# Designing a nanobody against a head decoration protein

How can a binder grip a surface that offers mostly loops, small nonpolar side chains and polar groups, many of them acidic? Polar groups are well served by water, so a binder that covers them must offer suitable partners in return. That is the problem at this site on a head decoration protein from Gammaproteobacteria.

Target sequence: MAGMTVKPHPNPAALLSGDFPRRFMTITVAAGQVQPAGAVMGEVTADEKYILSASAAEDGSATPSVILWEGVDATDGDVEAEALICGDVRGDKLTLGTGHTVASVRKALRHVSLFVR

Starting nanobody sequence: QVQLVESGGGLVQAGGSLRLSCAASGSISKNYVRGWYRQAPGKQRELVATISSDGKIKYADSVKGRFTISRDNAKNTVYLQMNSLKPEDTAVYYCRHLNYLSDGSYTYWGQGTQVTVSS

In silico complex, binder last:
Amino acid sequence: MAGMTVKPHPNPAALLSGDFPRRFMTITVAAGQVQPAGAVMGEVTADEKYILSASAAEDGSATPSVILWEGVDATDGDVEAEALICGDVRGDKLTLGTGHTVASVRKALRHVSLFVR
Amino acid sequence: QVQLVESGGGLVQAGGSLRLSCAASGSISKNYVRGWYRQAPGKQRELVATISSDGKIKYADSVKGRFTISRDNAKNTVYLQMNSLKPEDTAVYYCRHLNYLSDGSYTYWGQGTQVTVSS
């Protein structure tokens, strides 16, 4: 197995807020990423893999699009992981990349039906 | 640091072919994506074709079937074979190399090479 998944958030429901319908998808997290559940990820357009969204990124991942449902350790290779693509989440439970704030990701994620509260 | 040397651009008549090369040197990561982007005057730079270190290939819809990306790992060089060229393909073509590292990704751009397709 290339890479490994770190232990999920001790209580995944603690990430959630409210009862908005939830949708998930499997994403490929690029090798080298070590991220907890609640990490706000963006897609690299060149290969469609996900890394932590940093606002200054020039690879497409500066735009937040999904939130990790489970922790990921991709040190040794790409890891497939579940990510939330629709639902309500607590802003104080998110892990943000450099240059993002709860306000900036709330604005960006609203467009994909991820509502940060 | 990564340095990129592009070659193969030029002037060609519509229907013709060109082959672009992008040789990379320096601190090449184990996990990377390399390819070409292009920018026509007054337009945004757009993805043309990419190949990742694991062999995954992506093409823009406008070039599928006409352009082929490939690589020679021994020379650390990526090639773009451009066939059936159209005037709409006229642009500066930039090699782009993206290293995946533990703290994110780093992008490097070549100087660009002009491709001009006359009608």

Nothing here is measured in an experiment; all structures and binding effects are computed predictions. Residues are numbered sequentially along each chain, not by an antibody scheme, and CDR1, CDR2 and CDR3 are the nanobody's binding loops. Each mutant is compared with its parent, the best design so far. The first parent is the starting nanobody, which cannot be placed on the target with confidence.

1. The mutation is G to N at position 104, in the binder's CDR3, where the glycine's contacts are unknown. Is it predicted to enhance binding to the target? No, it reduces predicted binding, and the parent stays. The mutant has no reliable placement either. Glycine allows backbone shapes that other residues adopt less easily, so the loop may depend on that freedom.

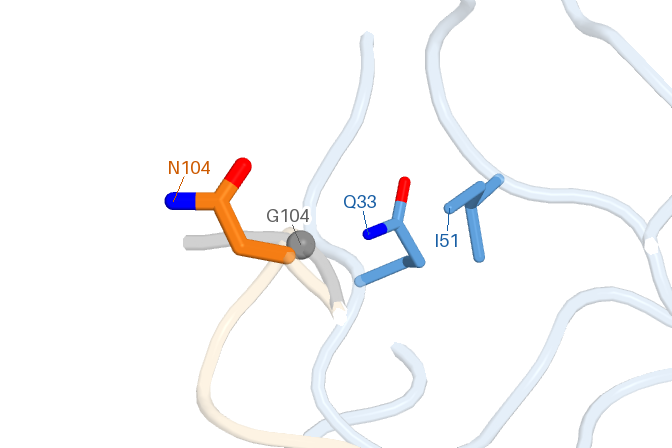
G to N at binder position 104, with the old side chain in gray, the new one in orange and target residues Q33 and I51 in blue. Dashes in these pictures mark polar contacts in a single prediction; the text follows the consensus of the predictions, so the two can differ.

2. R to K at position 96 exchanges one positive CDR3 side chain, whose partners are undefined, for another. Can this mutant out-bind the parent in the prediction? No, it ties, and R96 is kept. The lysine does have a modelled contact, a hydrogen bond to the backbone of target E58. Both residues are long, charged hydrogen-bond donors, which may explain the tie.

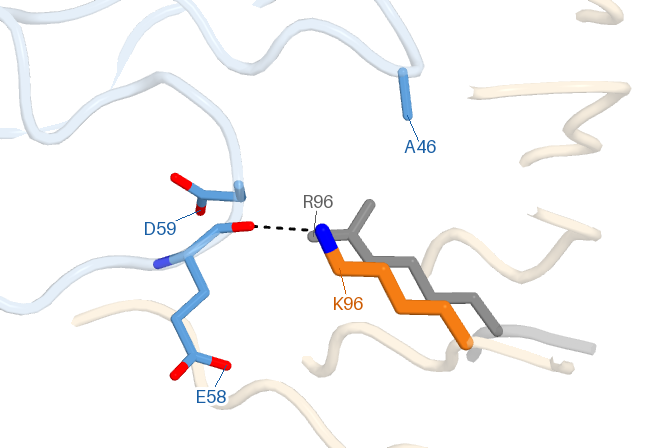
R to K at binder position 96, with target A46, E58 and D59.

3. Y to F at position 100 removes the hydroxyl from a CDR3 ring with no assignable contacts. Is this mutant expected to bind less well than the parent? Yes, less well, so the tyrosine stays. The phenylalanine cannot be located reliably against the target. Since only the hydroxyl differs, a lost hydrogen bond is a reasonable guess.

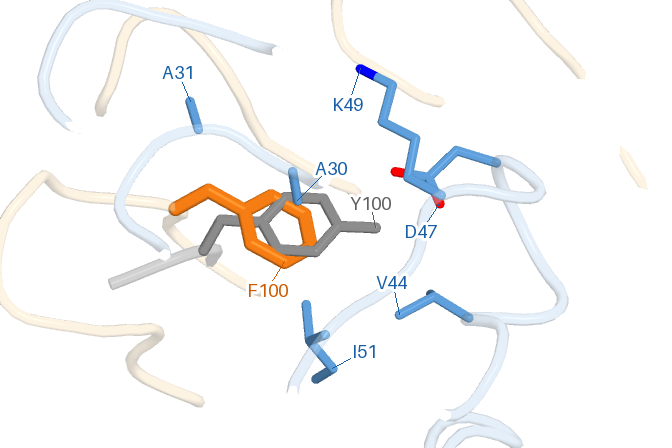
Y to F at binder position 100, with target A30, A31, V44, D47, K49 and I51.

4. T to M at position 50 replaces a short CDR2 residue whose role in the parent is unclear. If this mutant were built, would it be expected to beat the parent at binding? Probably not; it appears to fall short, though with some doubt, and is set aside. No dependable contacts emerge. Methionine is longer and lacks a hydroxyl, and either difference could matter.

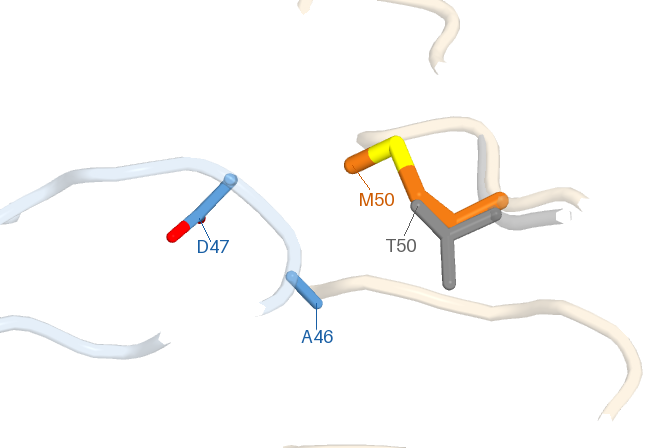
T to M at binder position 50, with target A46 and D47.

5. Y to H at position 100 puts a smaller, more polar ring in place of the CDR3 tyrosine, whose partners are unresolved. Does it enhance modelled binding? No, it reduces it, and the parent stands. The complex remains uncertain. Histidine can form hydrogen bonds, but it may not reach as far as this position requires.

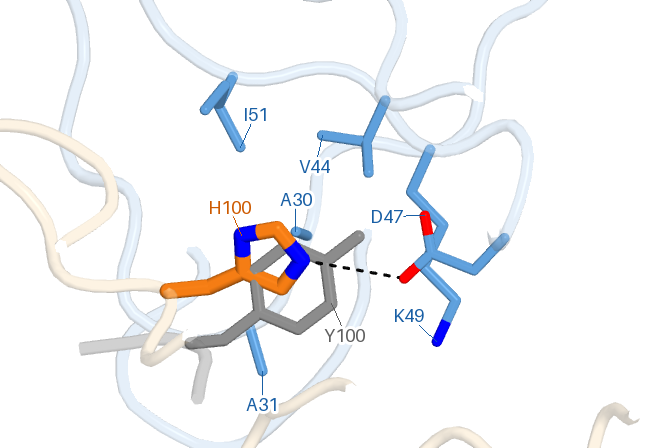
Y to H at binder position 100, with target A30, A31, V44, D47, K49 and I51.

6. T to R at position 107 adds a positive charge late in CDR3, where the threonine has no established contact. Can this mutant out-bind the parent? No, it is predicted to fall short and is dropped. There is no trustworthy arrangement to explain why, but adding positive charge against an acidic site is evidently not enough in itself.

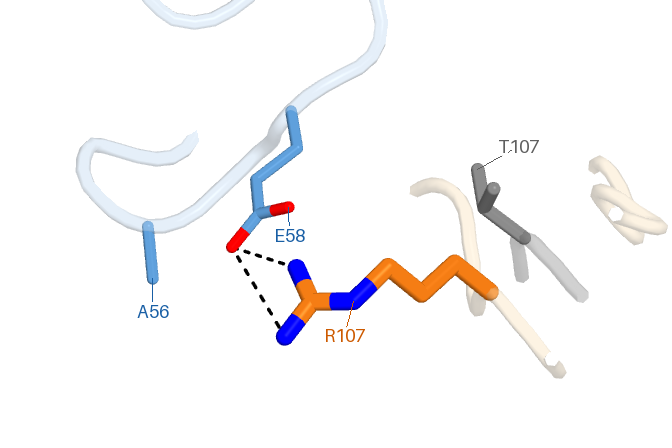
T to R at binder position 107, with target A56 and E58.

7. K to D at position 56 reverses the charge of a CDR2 residue whose target neighbors are unknown. Does this mutant bind less well than the parent in the computation? Yes, less well, so K56 remains. The aspartate's contacts cannot be read with confidence. A short, negative side chain may be a poor match for a site already rich in carboxylates.

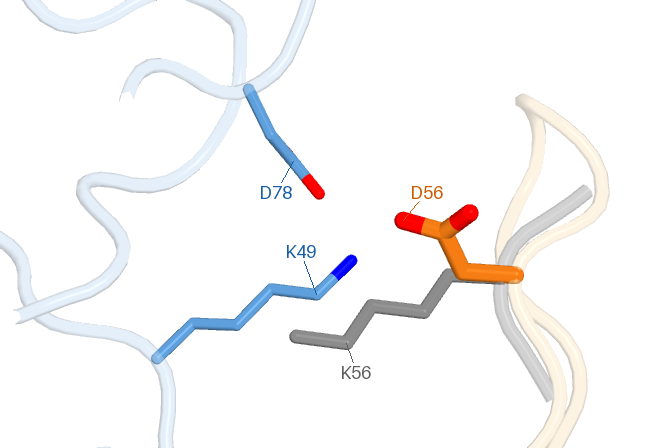
K to D at binder position 56, with the old binder laid onto the new pose and target K49 and D78 shown.

8. N to L at position 31 swaps a CDR1 amide, with no known partner, for a hydrocarbon of similar size. Assuming this mutant were made, would it beat the parent at binding? Probably not; the prediction has it falling short, and N31 is retained. How the mutant sits is unclear. The position may favor a polar group that can stay partly in water.

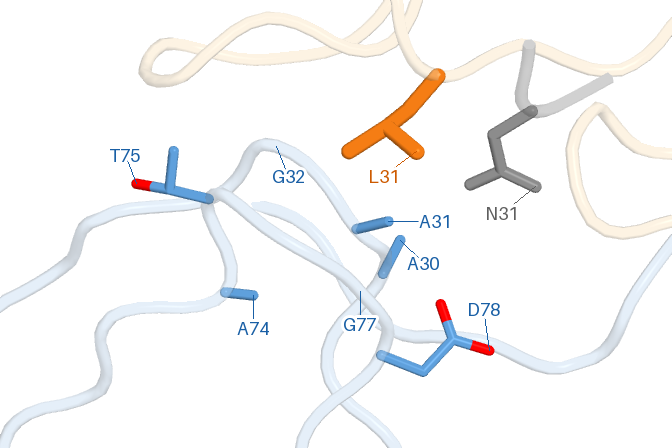
N to L at binder position 31, with target residues including A30, A31, G32 and D78.

9. L to Q at position 98 makes a nonpolar CDR3 residue polar; what the leucine touches is unsettled. Does the mutation enhance predicted binding? No, it reduces it, and the parent is unchanged. The glutamine has no reliable contacts. If this position is partly buried, an amide could lose its water without finding a replacement partner.

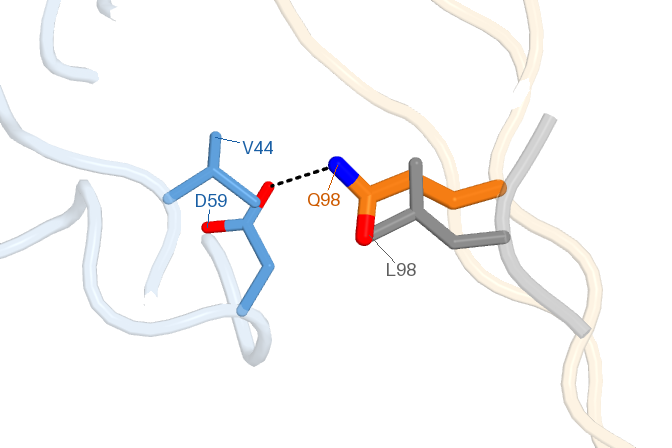
L to Q at binder position 98, with target V44 and D59.

10. L to A at position 98 trims the same unplaced leucine to a methyl group. Can this mutant out-bind the parent, as modelled? No, it falls short and is discarded. Again the complex is poorly defined. Taken with the glutamine result, this suggests that the position needs both bulk and nonpolar character.

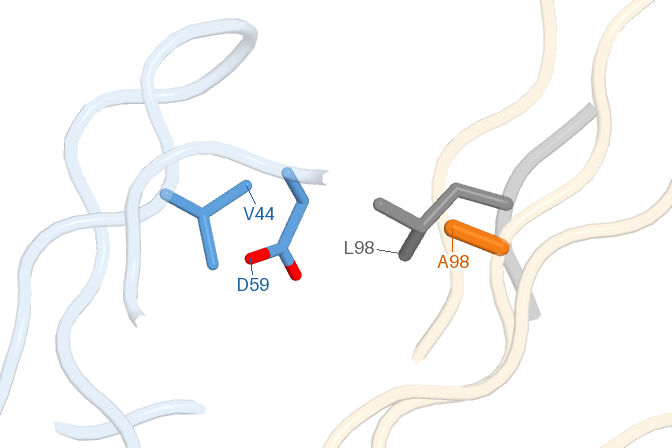
L to A at binder position 98, with target V44 and D59.

11. Y to Q at position 100 trades the CDR3 ring, still without defined contacts, for a flexible amide. Is this mutant predicted to bind less well than the parent? Yes, less well, and Y100 is kept. No firm placement results. Hydrogen-bonding ability alone seems unable to stand in for tyrosine.

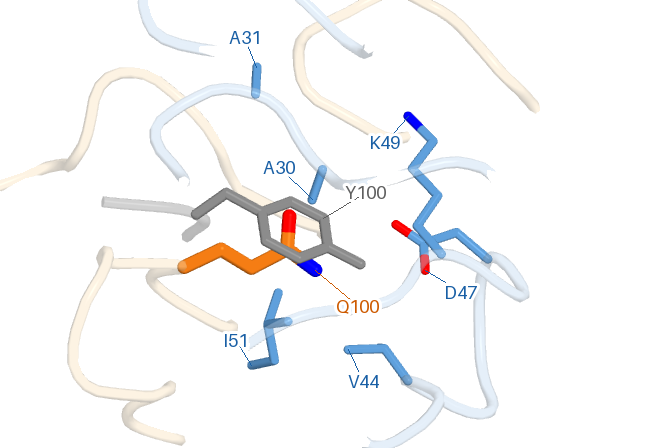
Y to Q at binder position 100, with target A30, A31, V44, D47, K49 and I51.

12. S to R at position 102 puts a long, positive side chain in CDR3, replacing a serine whose contacts are unknown. If built, would this mutant beat the parent at binding? Most likely, yes, according to the prediction, and it becomes the new parent. The nanobody now has a credible placement, in which the backbone of R102 hydrogen-bonds to target Q33. Serine has the same backbone groups, so this bond does not directly explain the gain. Arginine may favor a suitable loop shape or complement the site's negative charge.

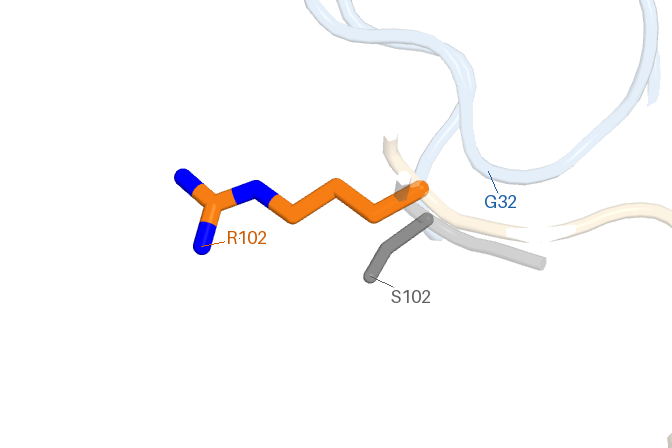
S to R at binder position 102, with target G32.

13. Y to I at position 100 replaces a ring that, in the new parent, rests against target A30, V44, D47 and I51 and hydrogen-bonds to D47. Does the mutation enhance computed binding? No, it reduces it greatly, and the parent stays. The mutant can no longer be placed reliably. Isoleucine is nonpolar, but it probably cannot replace either the broad ring or the hydroxyl.

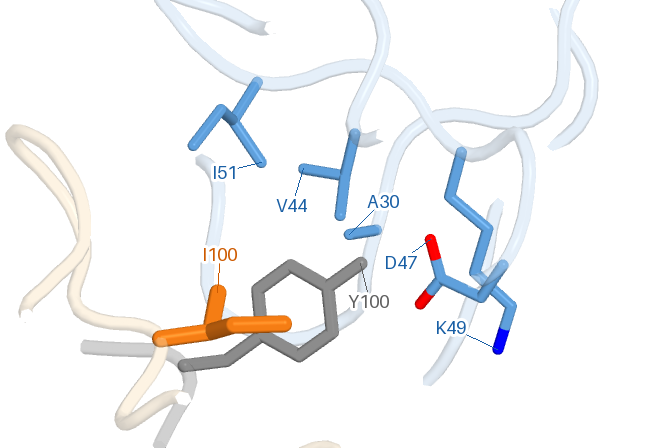
Y to I at binder position 100, with target A30, V44, D47, K49 and I51.

14. D to F at position 54 removes a CDR2 carboxylate that forms a salt bridge with target K49 but also lies near the like charge of target D78. Can this mutant out-bind the parent? No, it is predicted to fall far short, so D54 remains. The defined interface disappears. The salt bridge may be worth more than any relief from repulsion, or the large ring may simply not fit.

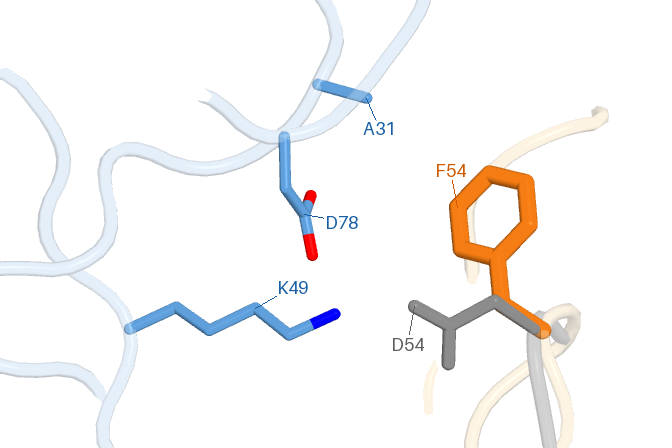
D to F at binder position 54, with the mutant laid onto the parent's pose and target A31, K49 and D78 shown.

15. L to I at position 98 moves the branch point of a CDR3 side chain that lies against target D59. Is this mutant expected to bind less well than the parent? No, it is predicted to bind better and becomes the parent, carrying R102 with it. I98 only grazes target V44, A46 and D59, but hydrogen bonds appear elsewhere, from binder S52 to target D47 and from the backbone of binder L101 to target Q33. Isoleucine keeps the nonpolar bulk that glutamine and alanine lack, and its shape may let the surrounding loops settle more closely.

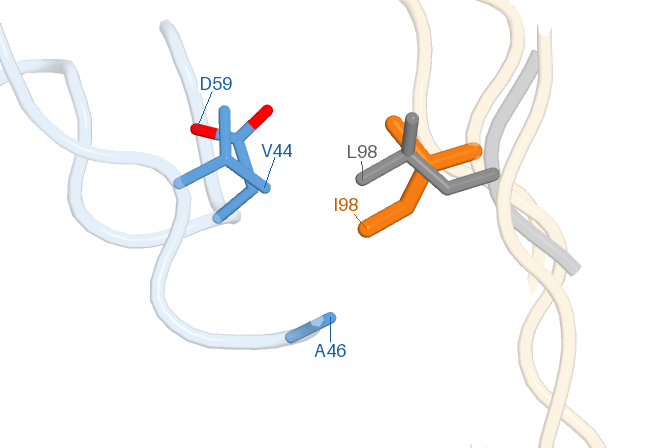
L to I at binder position 98, with target V44, A46 and D59.

16. S to N at position 105 enlarges a CDR3 residue that hydrogen-bonds to target D59. Assuming this mutant were built, would it beat the parent at binding? Probably not; it falls far short in the prediction, and S105 is kept. The mutant's placement becomes unreliable. Asparagine can also donate a hydrogen bond, so the likely difficulty is size or geometry in a spot suited to a small hydroxyl.

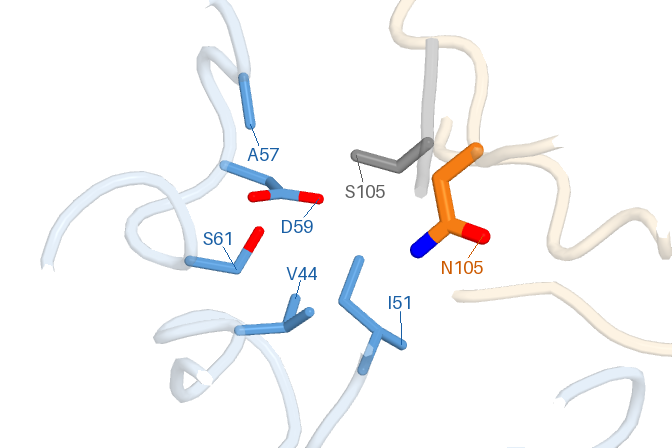
S to N at binder position 105, with target V44, I51, A57, D59 and S61.

17. Y to N at position 100 substitutes a short amide for the tyrosine that contacts target A30, V44, D47 and I51 and hydrogen-bonds to D47. Does it enhance predicted binding? No, it reduces it sharply, and the parent stands. No dependable complex remains. Like phenylalanine, histidine, glutamine and isoleucine, asparagine presumably cannot supply both the ring's packing and a hydrogen bond at tyrosine's reach.

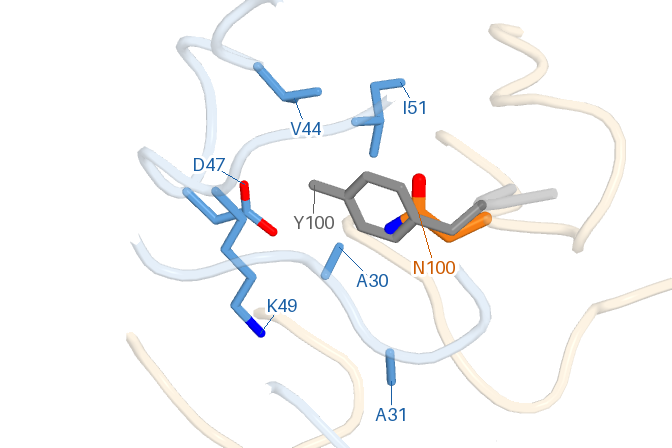
Y to N at binder position 100, with the mutant laid onto the parent's pose and target A30, A31, V44, D47, K49 and I51 shown.

18. S to G at position 29 removes a CDR1 side chain that makes no lasting contact with the target. Can this mutant out-bind the parent in the prediction? Yes, it can, and the mutation is kept. The glycine makes no lasting contact either, so contacts do not explain the gain. Added backbone freedom may let CDR1 take a more favorable shape.

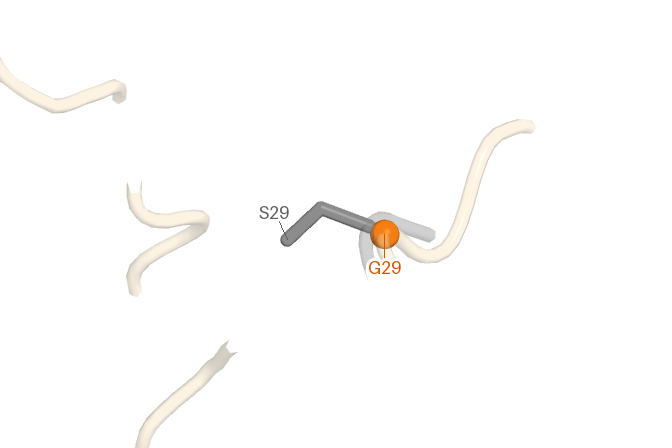
S to G at binder position 29, with no target residue close enough to be drawn.

The best design overall combines S to G at position 29, L to I at position 98 and S to R at position 102. It is predicted to bind far better than the starting nanobody, although its modelled interface is only moderately certain.

Final nanobody sequence: QVQLVESGGGLVQAGGSLRLSCAASGSIGKNYVRGWYRQAPGKQRELVATISSDGKIKYADSVKGRFTISRDNAKNTVYLQMNSLKPEDTAVYYCRHINYLRDGSYTYWGQGTQVTVSS

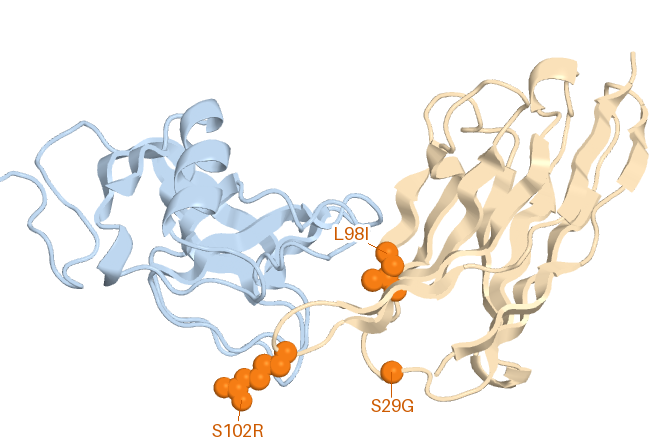
The whole final complex, with the target in pale blue, the binder in pale orange and the side chains that differ from the start as orange spheres.

What, then, does this target want from a binder? The predictions most consistently favor tyrosine at binder position 100, with its ring against target A30, V44, D47 and I51 and its hydroxyl bonded to D47. Elsewhere in CDR3 they favor a small hydroxyl at 105 for target D59, nonpolar bulk at 98 with isoleucine ahead of leucine, and arginine or lysine at 96 for the backbone of target E58. Arginine is preferred to serine at 102. In the final model it lies against target V34 while its backbone bonds to target Q33 and Q35, and the backbone of binder L101 also bonds to Q33.

In CDR2 the predictions favor polar side chains matched to individual partners. Binder T50 hydrogen-bonds to the backbone of target A46, binder S52 to target D47, and binder K56 to the backbone of that same aspartate. Binder D54 forms a salt bridge with target K49, while binder K58 pairs with target E48 and bonds to the backbone of target T45. In CDR1, N31 rests against target A31 and V33 against target A46 and D47, and glycine is favored at 29 without any steady contact. The roles of binder V33, S52, K58 and L101 come from the modelled structure alone, since no mutant tests them.

The predictions argue against replacing binder Y100, even with a close relative, and against trading D54 for a nonpolar ring, enlarging S105 to an amide, or making position 98 small or polar. They also disfavor aspartate at 56, leucine at 31, asparagine at 104, arginine at 107 and probably methionine at 50. On this polar site they favor well-placed hydrogen bonds and specific charge pairs over a general increase in hydrophobicity or positive charge.